# Tuning a helical minibinder against a peptidylprolyl isomerase

The target is a peptidylprolyl isomerase from Pterygota.

Target sequence: MVKKTLQGGVAIEDLKIGNGPVAKPGRMVSVYYIGRLKQNNKSFDSTQQGPGFKFRLGSNEVIKGWDLGVAGMKVGGKRKIVCPPHMAYGSKGSPPVIPPNSTLVFEVELKGVN

Starting binder sequence: MSAKEIKQLLLNMQAVIERLVEDPSNKKLQKELKAFQKESAKYADEIVNNEELAHLHVRAMMYLPVWKARKARQ

Here is the predicted structure of the unmutated complex.
């Protein structure tokens, strides 16, 4: 319901508030996600089954927009995270699939916190 | 190379990166990753024009910064 803008212009909107543990920097988290290019709404990646994509939050294991945007989620929650290019893949992009200077839109579901 | 063969190439590359996440300084795996990256680069047009292949490519690439962050801590 409430849209917020975080540091670097990362925008978040909680689609569902979870009831489980909170994702805090330093913790291992597991997520399902769908990622799309803002410009054309074309999906470039998803993980929506199995153990999820796992990373240590706040440890530069993912793009900056995720380290900022996933923090504070509760397990079971679902959040839209909009990452401007400098909080994602920047002027280089991730060729061939993600062009230079792409704004990325993610829907992220927090599946677990360790 | 067919779409099926490119798919297997990308899945194999992802598996190598996942193993590197667990063993970040393994030089044999680093060499294998370089070979997979070089081979997959030949099929950039095929990858970008096939949604399933594009998803597999980006997912494999999502593991690279995990590996590099963990390697830097050793």

All structures and binding changes described here come from computational prediction, and none has been measured in the lab.

## Round 1: Glu51→Ala + Ala69→Leu

Glu51→Ala + Ala69→Leu gives a far poorer predicted binder than the parent, meaning the best design so far, which here is the starting sequence. Both positions lie in the binder's third helix. Glu51 only grazes target Ser43, while Ala69 rests against target Glu61.

The variant cannot be placed reliably on the target, so there are no new contacts to read. Leucine may be too bulky beside target Glu61, but either replacement could be responsible, and neither is kept.

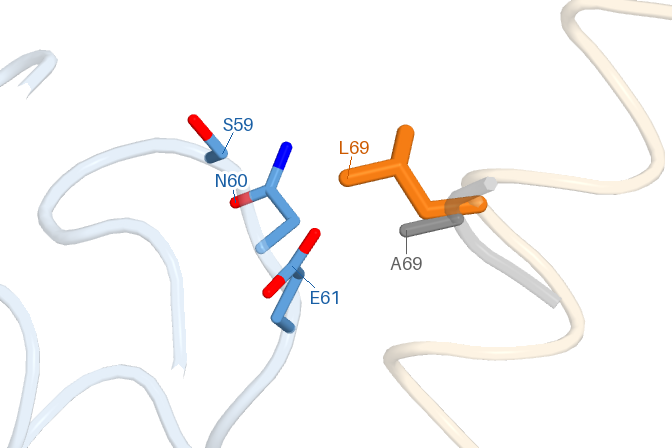
Ala69→Leu overlaid on the parent's pose, with the old side chain in gray, the new one in orange, and target Ser59, Asn60 and Glu61 in blue. Only one of the repeated predictions is pictured each time, with dashes for its possible hydrogen bonds; the discussion ignores those that don't recur across predictions.

## Round 2: Val66→Asn

With Val66→Asn, the modelled interface deteriorates sharply. In the parent, this third-helix valine sits against target Phe53 and Glu61, whereas the asparagine variant has no dependable binding mode. A polar amide is probably a poor substitute for a small hydrophobic group next to an aromatic ring, and asparagine is also a weak helix former. Valine stays.

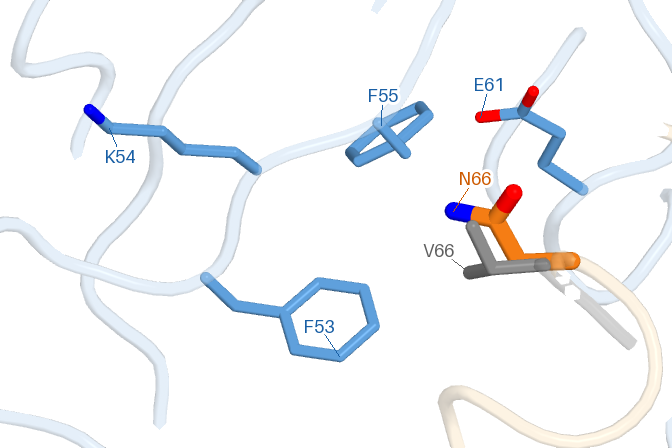
Val66→Asn overlaid on the parent's pose, near target Phe53, Lys54, Phe55 and Glu61.

## Round 3: Ile47→Ala + His55→Lys + Arg59→Asp

The predicted effect of Ile47→Ala + His55→Lys + Arg59→Asp is strongly negative. In the parent, Ile47 of the second helix leans on target Pro96. In the third helix, His55 hydrogen-bonds to target Ser43 and lies against Phe44 and Asp45, while Arg59 forms a salt bridge with that same aspartate.

No trustworthy complex emerges for the variant. Putting an acid opposite target Asp45 plausibly causes repulsion, though the other replacements could matter as much. The parent is unchanged.

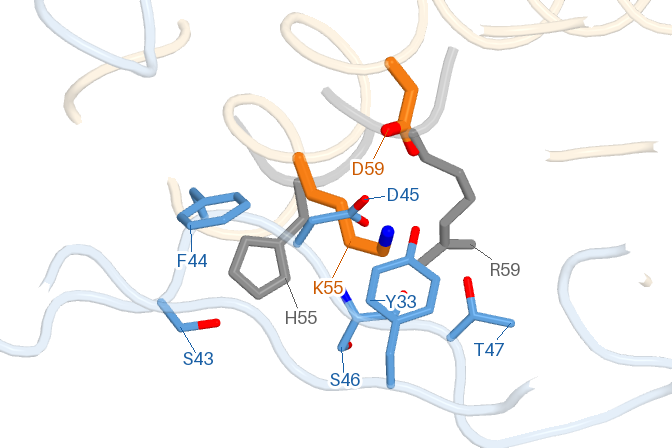
His55→Lys + Arg59→Asp superimposed on the parent's pose, with target Tyr33 and the stretch from Ser43 to Thr47.

## Round 4: His57→Met + Ala69→Met

His57→Met + Ala69→Met makes a much poorer predicted binder and is dropped. Binder His57, in the third helix, skims the target loop of Pro95, Pro96 and Val97, and binder Ala69 meets target Glu61. With both methionines, the binder's placement becomes uncertain. As in round 1, a larger residue at binder position 69 accompanies the loss, which suggests limited room there without proving it.

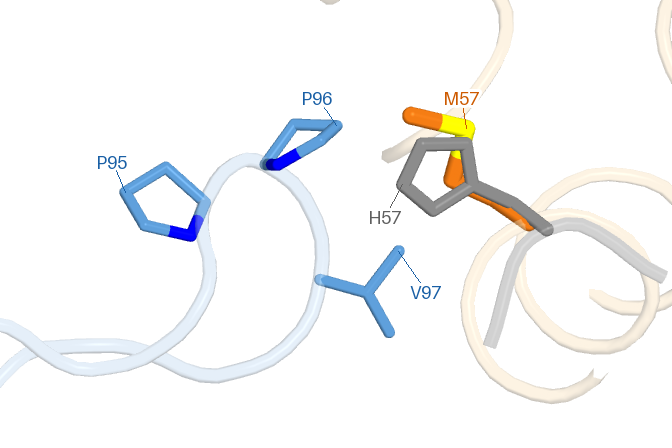
His57→Met beside target Pro95, Pro96 and Val97.

## Round 5: Glu51→His + Pro65→Ala + Arg70→Glu

After Glu51→His + Pro65→Ala + Arg70→Glu, the modelled interface deteriorates severely, so the parent stands. Binder Glu51 and Pro65 make only marginal contacts, the former with target Ser43 and the latter with target Asn60 and Glu61. Binder Arg70, late in the third helix, forms a salt bridge with that glutamate.

The variant has no well-defined position on the target. Turning an attractive charge pair into two acids is the natural suspect, but it is not tested alone.

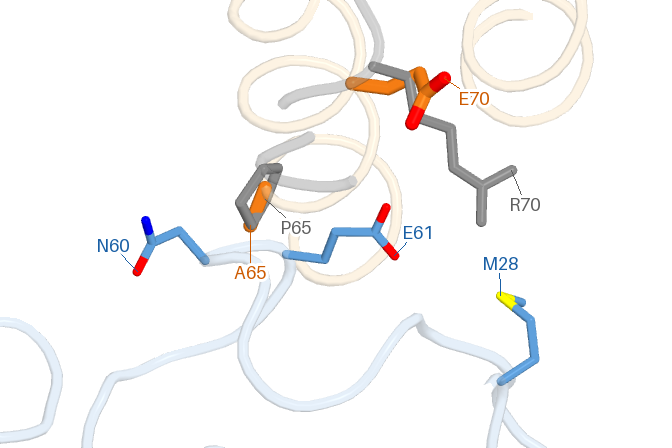
Pro65→Ala + Arg70→Glu overlaid on the parent's pose, with target Met28, Asn60 and Glu61.

## Round 6: Arg59→His

Arg59→His gives a far better predicted binder and becomes the parent. The arginine makes a salt bridge with target Asp45 and a hydrogen bond to the backbone of target Ser46. Histidine gives these up, settling against target Asp45 and hydrogen-bonding to both it and target Tyr33. Nearby, binder His57 now rests on target Pro96.

The likely explanation is geometric. A compact ring with two nitrogens can link two polar partners, and it has less flexibility to lose on binding than arginine does.

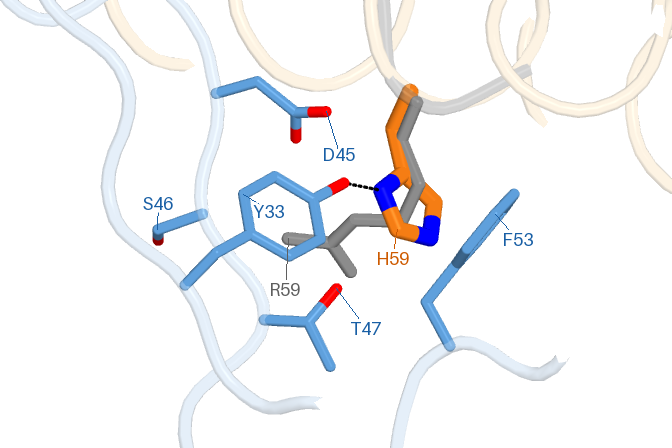
Arg59→His among target Tyr33, Asp45, Ser46, Thr47 and Phe53.

## Round 7: Ile47→Val + Met61→Ile

Ile47→Val + Met61→Ile has a large negative predicted effect and is not retained. Binder position 47 still meets target Pro96, and position 61, in the third helix, still just brushes target Ser94. Elsewhere, binder His57 loses its contact with target Pro96, while binder Met62 gains one with target Tyr33. These modest shifts do not readily explain so large a drop.

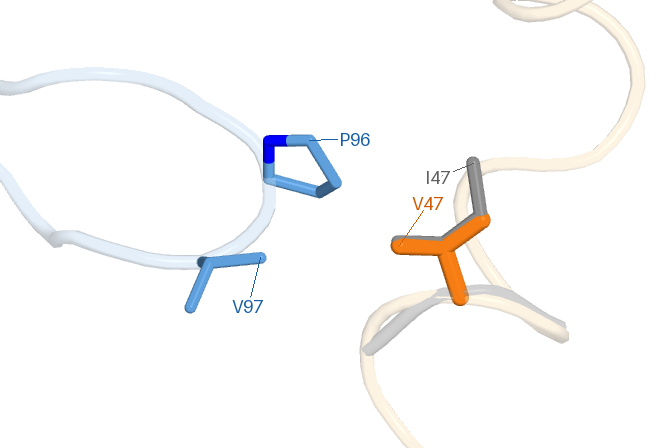
Ile47→Val next to target Pro96 and Val97.

## Round 8: Val48→Ala

The predicted effect of Val48→Ala is essentially neutral, and the parent keeps its valine. This second-helix position touches target Pro96 with either side chain. Alanine's methyl group apparently suffices against the proline ring, with the rest of the valine adding little.

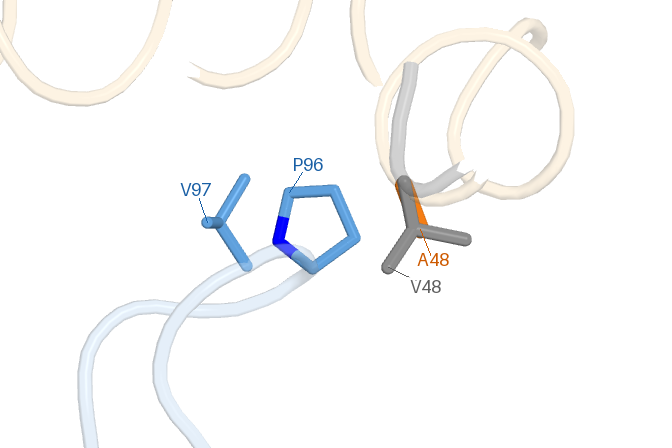
Val48→Ala next to target Pro96 and Val97.

## Round 9: Val58→Thr + Pro65→Gly + Val66→Asp

Val58→Thr + Pro65→Gly + Val66→Asp produces a far poorer predicted binder. In the parent's third helix, Val58 nestles among target Phe44, Asp45, Val97 and Ile98. Binder Pro65 and Val66 both contact target Glu61, and Val66 also reaches target Phe53.

The variant finds no convincing fit and is discarded. It puts a hydroxyl into a mostly hydrophobic site, a flexible glycine into a helix and an acid beside a glutamate, any of which could contribute.

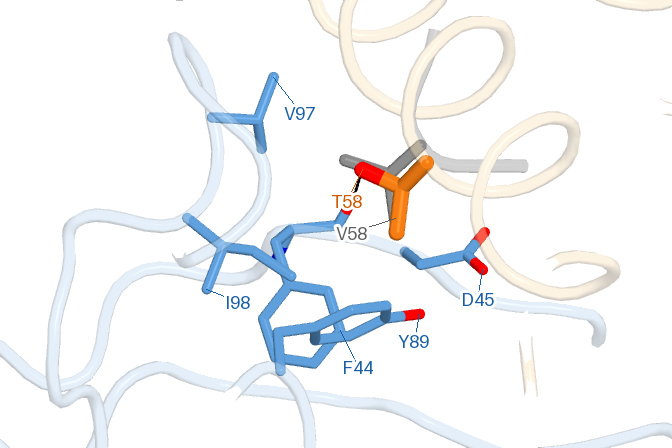
Val58→Thr surrounded by target Phe44, Asp45, Tyr89, Val97 and Ile98.

## Round 10: Val48→Met + His55→Gln + Arg73→Lys

The modelled interface deteriorates greatly with Val48→Met + His55→Gln + Arg73→Lys, leaving the parent in place. Binder Met48 keeps the contact with target Pro96. Binder Gln55 preserves the hydrogen bonds to target Ser43 and still touches Phe44, but lacks histidine's close fit against Ser43 and Asp45.

Near the binder's C-terminus, Lys73 merely grazes target Ser59, whereas arginine forms a salt bridge with target Glu61. Binder Pro65 also slips off that glutamate. Lost packing and the lost salt bridge are both plausible causes.

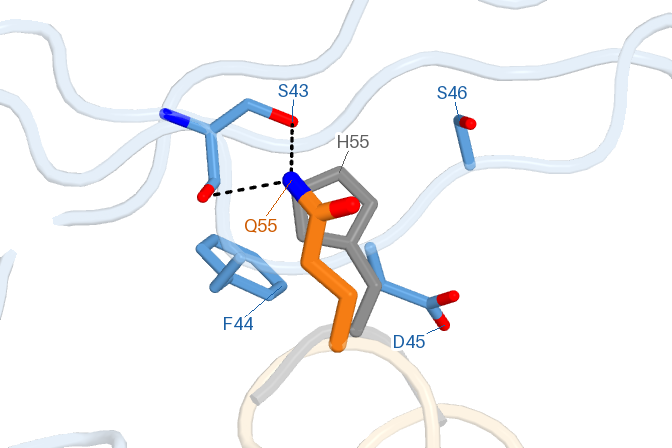
His55→Gln alongside target Ser43, Phe44, Asp45 and Ser46.

## Round 11: Lys31→Arg

Lys31→Arg leaves predicted binding about the same, and the parent does not change. Neither side chain at this second-helix position makes a lasting contact with the target. Little effect is expected from exchanging one positive residue for another away from the interface.

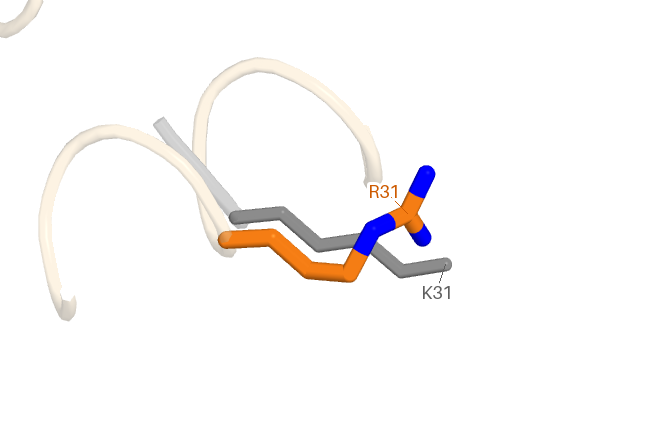
Lys31→Arg, with no target residue near enough to be drawn.

## Round 12: Val48→Ala + Val66→Ala

With Val48→Ala + Val66→Ala, the modelled interface improves, and both replacements enter the parent. Binder Ala48 still touches target Pro96. Binder Ala66 no longer reaches target Phe53, but retains its packing and backbone-to-backbone hydrogen bond with target Glu61. Binder Pro65 gains contact with target Val62, while binder Arg70 stops lying against Glu61 but keeps the salt bridge.

Since Val48→Ala alone is neutral on the same parent, the gain points to Val66→Ala, at least in this pairing. A smaller side chain may let the helix settle differently against the target loop.

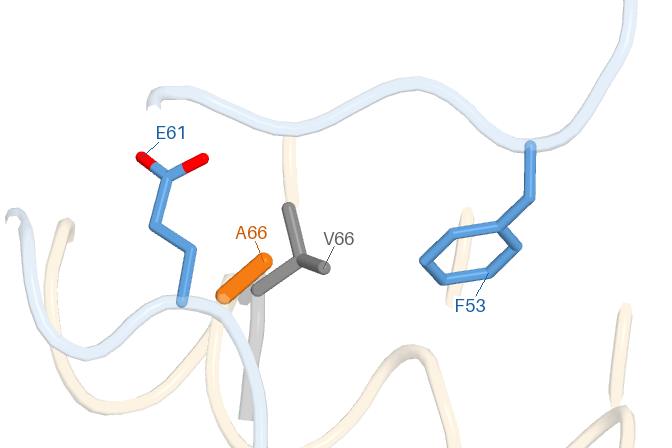
Val66→Ala near target Phe53 and Glu61.

## Round 13: Ala66→His

Ala66→His is a much poorer predicted binder, so alanine remains. Where alanine touches only target Glu61, histidine also reaches target Phe53 and Phe55 and hydrogen-bonds to the backbones of target Lys54 and Glu61. Binder Arg73 adds a hydrogen bond to the backbone of target Ser59.

The added contacts do not account for the outcome. Crowding or the cost of burying a polar ring might, and the latter would fit the asparagine result in round 2.

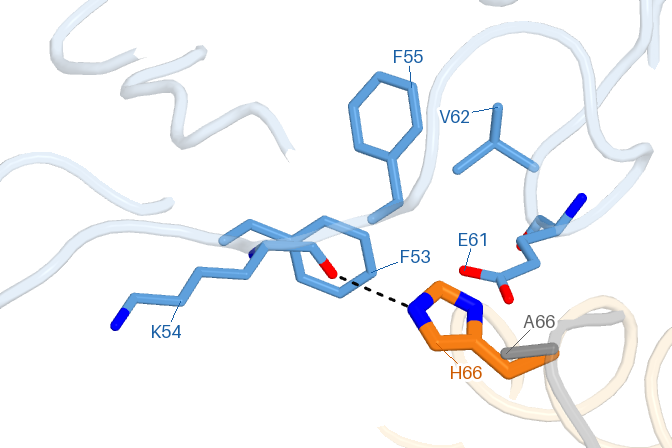
Ala66→His among target Phe53, Lys54, Phe55, Glu61 and Val62.

## Round 14: Glu51→Pro + Arg70→Asp

For Glu51→Pro + Arg70→Asp, the predicted effect is heavily negative, and neither is carried forward. The parent's Glu51 lightly touches target Ser43, and its Arg70 pairs with target Glu61. The variant's binding mode is unresolved.

As in round 5, an acid at binder position 70 could repel the target glutamate. Both rounds also alter binder Glu51, however, and proline may disturb the helix, so the cause stays open.

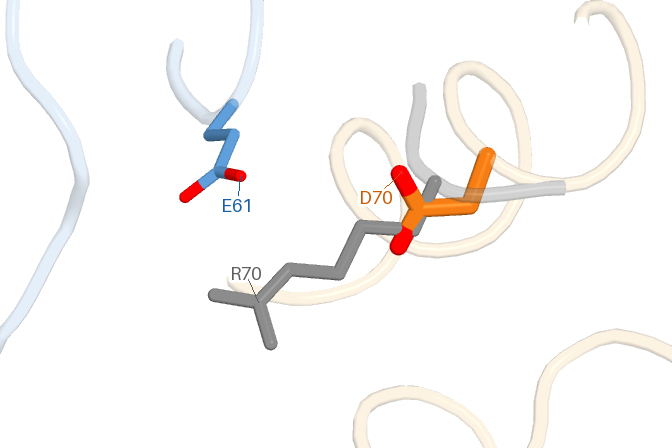
Arg70→Asp superimposed on the parent's pose, beside target Glu61.

## Round 15: His55→Trp

His55→Trp makes the modelled interface deteriorate sharply, and histidine is retained. Tryptophan still lies along target Ser43, Phe44 and Asp45, and extends to Ser46. It keeps the hydrogen bond to the backbone of target Ser43 but loses the one to its side chain.

Glutamine in round 10 shows the converse, keeping the bonds and losing packing, albeit alongside other replacements. Histidine may suit this site because it supplies both.

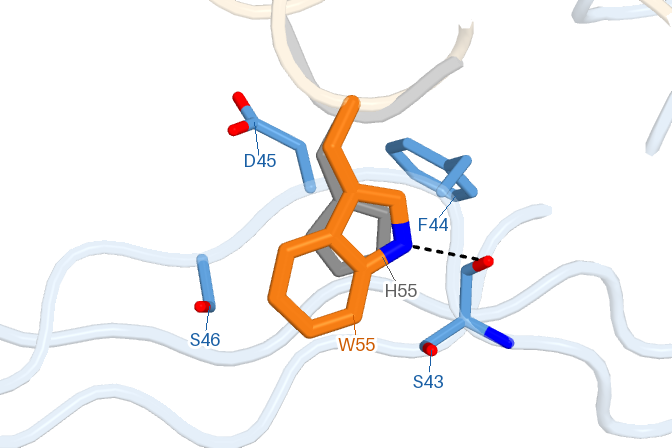
His55→Trp alongside target Ser43, Phe44, Asp45 and Ser46.

## Round 16: Met62→Trp

The predicted effect of Met62→Trp is negative. From the middle of the third helix, binder Met62 reaches into an aromatic pocket formed by target Tyr33, Phe53 and Trp66. Tryptophan touches these as well as target Ile63, Tyr89 and Phe106, while binder Arg73 ends up near the similarly charged target Arg56.

The rigid indole may fit less comfortably than flexible methionine, and the charge repulsion may add to the cost. Methionine stays.

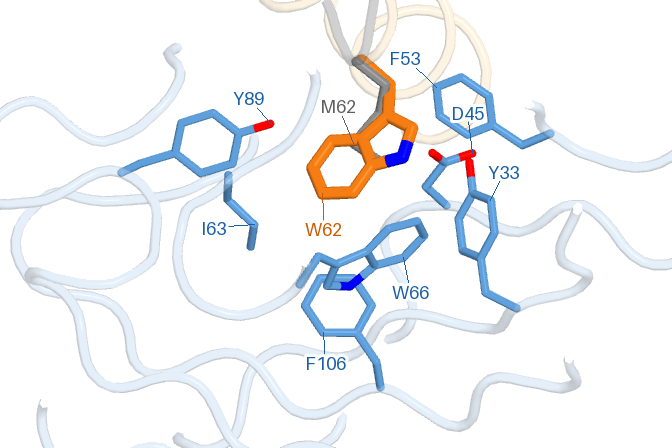
Met62→Trp among target residues including Tyr33, Phe53, Ile63, Trp66, Tyr89 and Phe106.

## Round 17: Pro65→Thr + Arg73→Asn

Pro65→Thr + Arg73→Asn yields a poorer predicted binder and is set aside. Threonine reproduces proline's contacts with target Glu61 and Val62. Binder Asn73 loses arginine's salt bridge to target Glu61 and finds no stable partner, although binder Arg70 now lies against that glutamate. The missing charge pair is the likelier cause, but the two replacements are not separated.

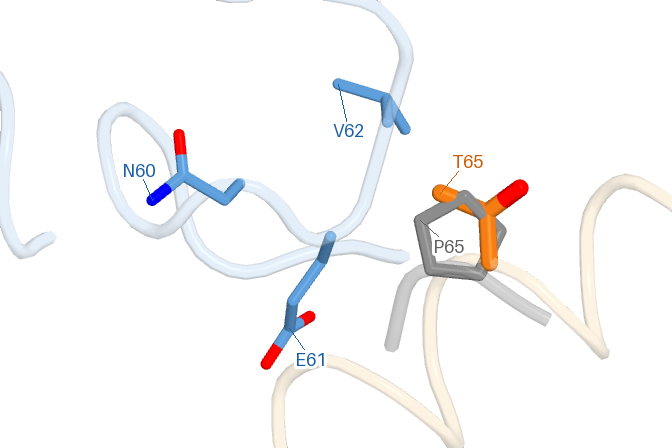
Pro65→Thr beside target Asn60, Glu61 and Val62.

## Round 18: Lys31→Arg + Pro65→His + Ala66→Val

Lys31→Arg + Pro65→His + Ala66→Val has a positive predicted effect, and all three are kept. Binder Arg31 remains away from the target. Binder His65 preserves proline's contacts with target Glu61 and Val62, reaches target Ile63, and hydrogen-bonds to the backbone of target Asn60. The restored binder Val66 regains target Phe53.

Elsewhere, binder Glu51 hydrogen-bonds to target Ser43, binder Arg70 rests on target Glu61, and binder Arg73 bonds to the backbone of target Ser59. His65 is an appealing explanation, since it engages more of the loop and removes a proline from a helix, but no variant isolates it.

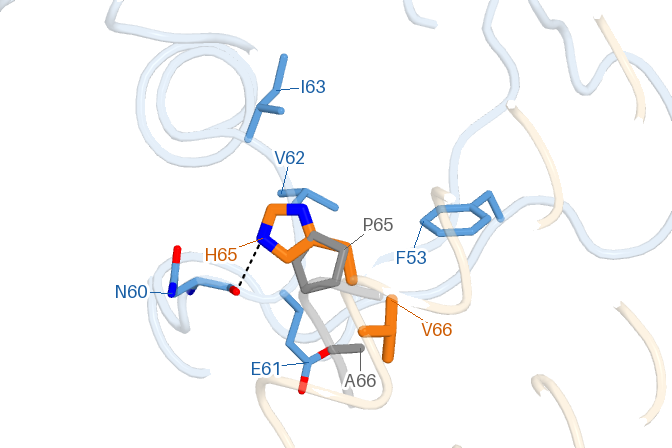
Pro65→His + Ala66→Val with target Phe53, Asn60, Glu61, Val62 and Ile63.

## The resulting design

The round 18 variant is the best overall, and a far better predicted binder than the start. It carries Lys31→Arg + Val48→Ala + Arg59→His + Pro65→His, with position 66 back at valine.

Final binder sequence: MSAKEIKQLLLNMQAVIERLVEDPSNKKLQRELKAFQKESAKYADEIANNEELAHLHVHAMMYLHVWKARKARQ

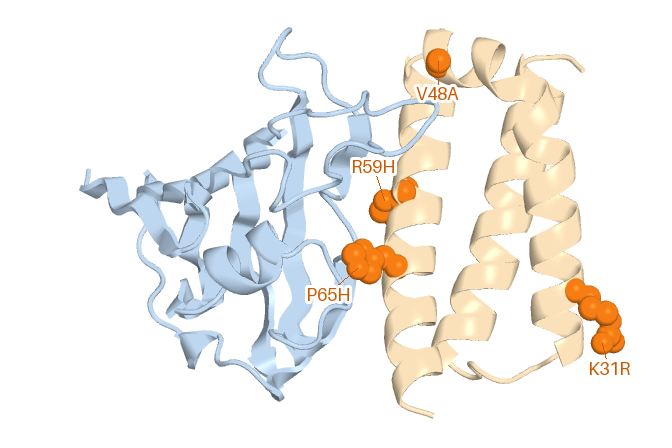
The whole final complex, with the target in pale blue, the binder in pale orange and the side chains that differ from the start as orange spheres.

## What this target wants from a binder

The predictions favor an interface carried by the binder's third helix, with a hydrophobic center of moderate size. Binder Val58 fits among target Phe44, Val97 and Ile98, and binder Met62 suits the aromatic pocket better than tryptophan does. The second helix covers target Pro96 with Ala44, Ile47 and position 48, where alanine is enough.

Along the target's Ser43 to Asp45 stretch, histidine is favored at binder positions 55 and 59, where it combines packing with hydrogen bonds. Arg59→His is the clearest predicted gain from a single replacement.

Around target Glu61, the predictions favor a small nonpolar residue at binder position 66, either alanine or valine. They also support binder His65, Ala69, Arg70 and Arg73, though that evidence comes from combined replacements.

The changes most clearly disfavored are asparagine or histidine at binder position 66 and tryptophan at 55 or 62. More tentatively, the predictions argue against acids facing target Asp45 or Glu61 and against extra bulk at binder position 69. A larger side chain can touch more of this target and still give a poorer predicted binder.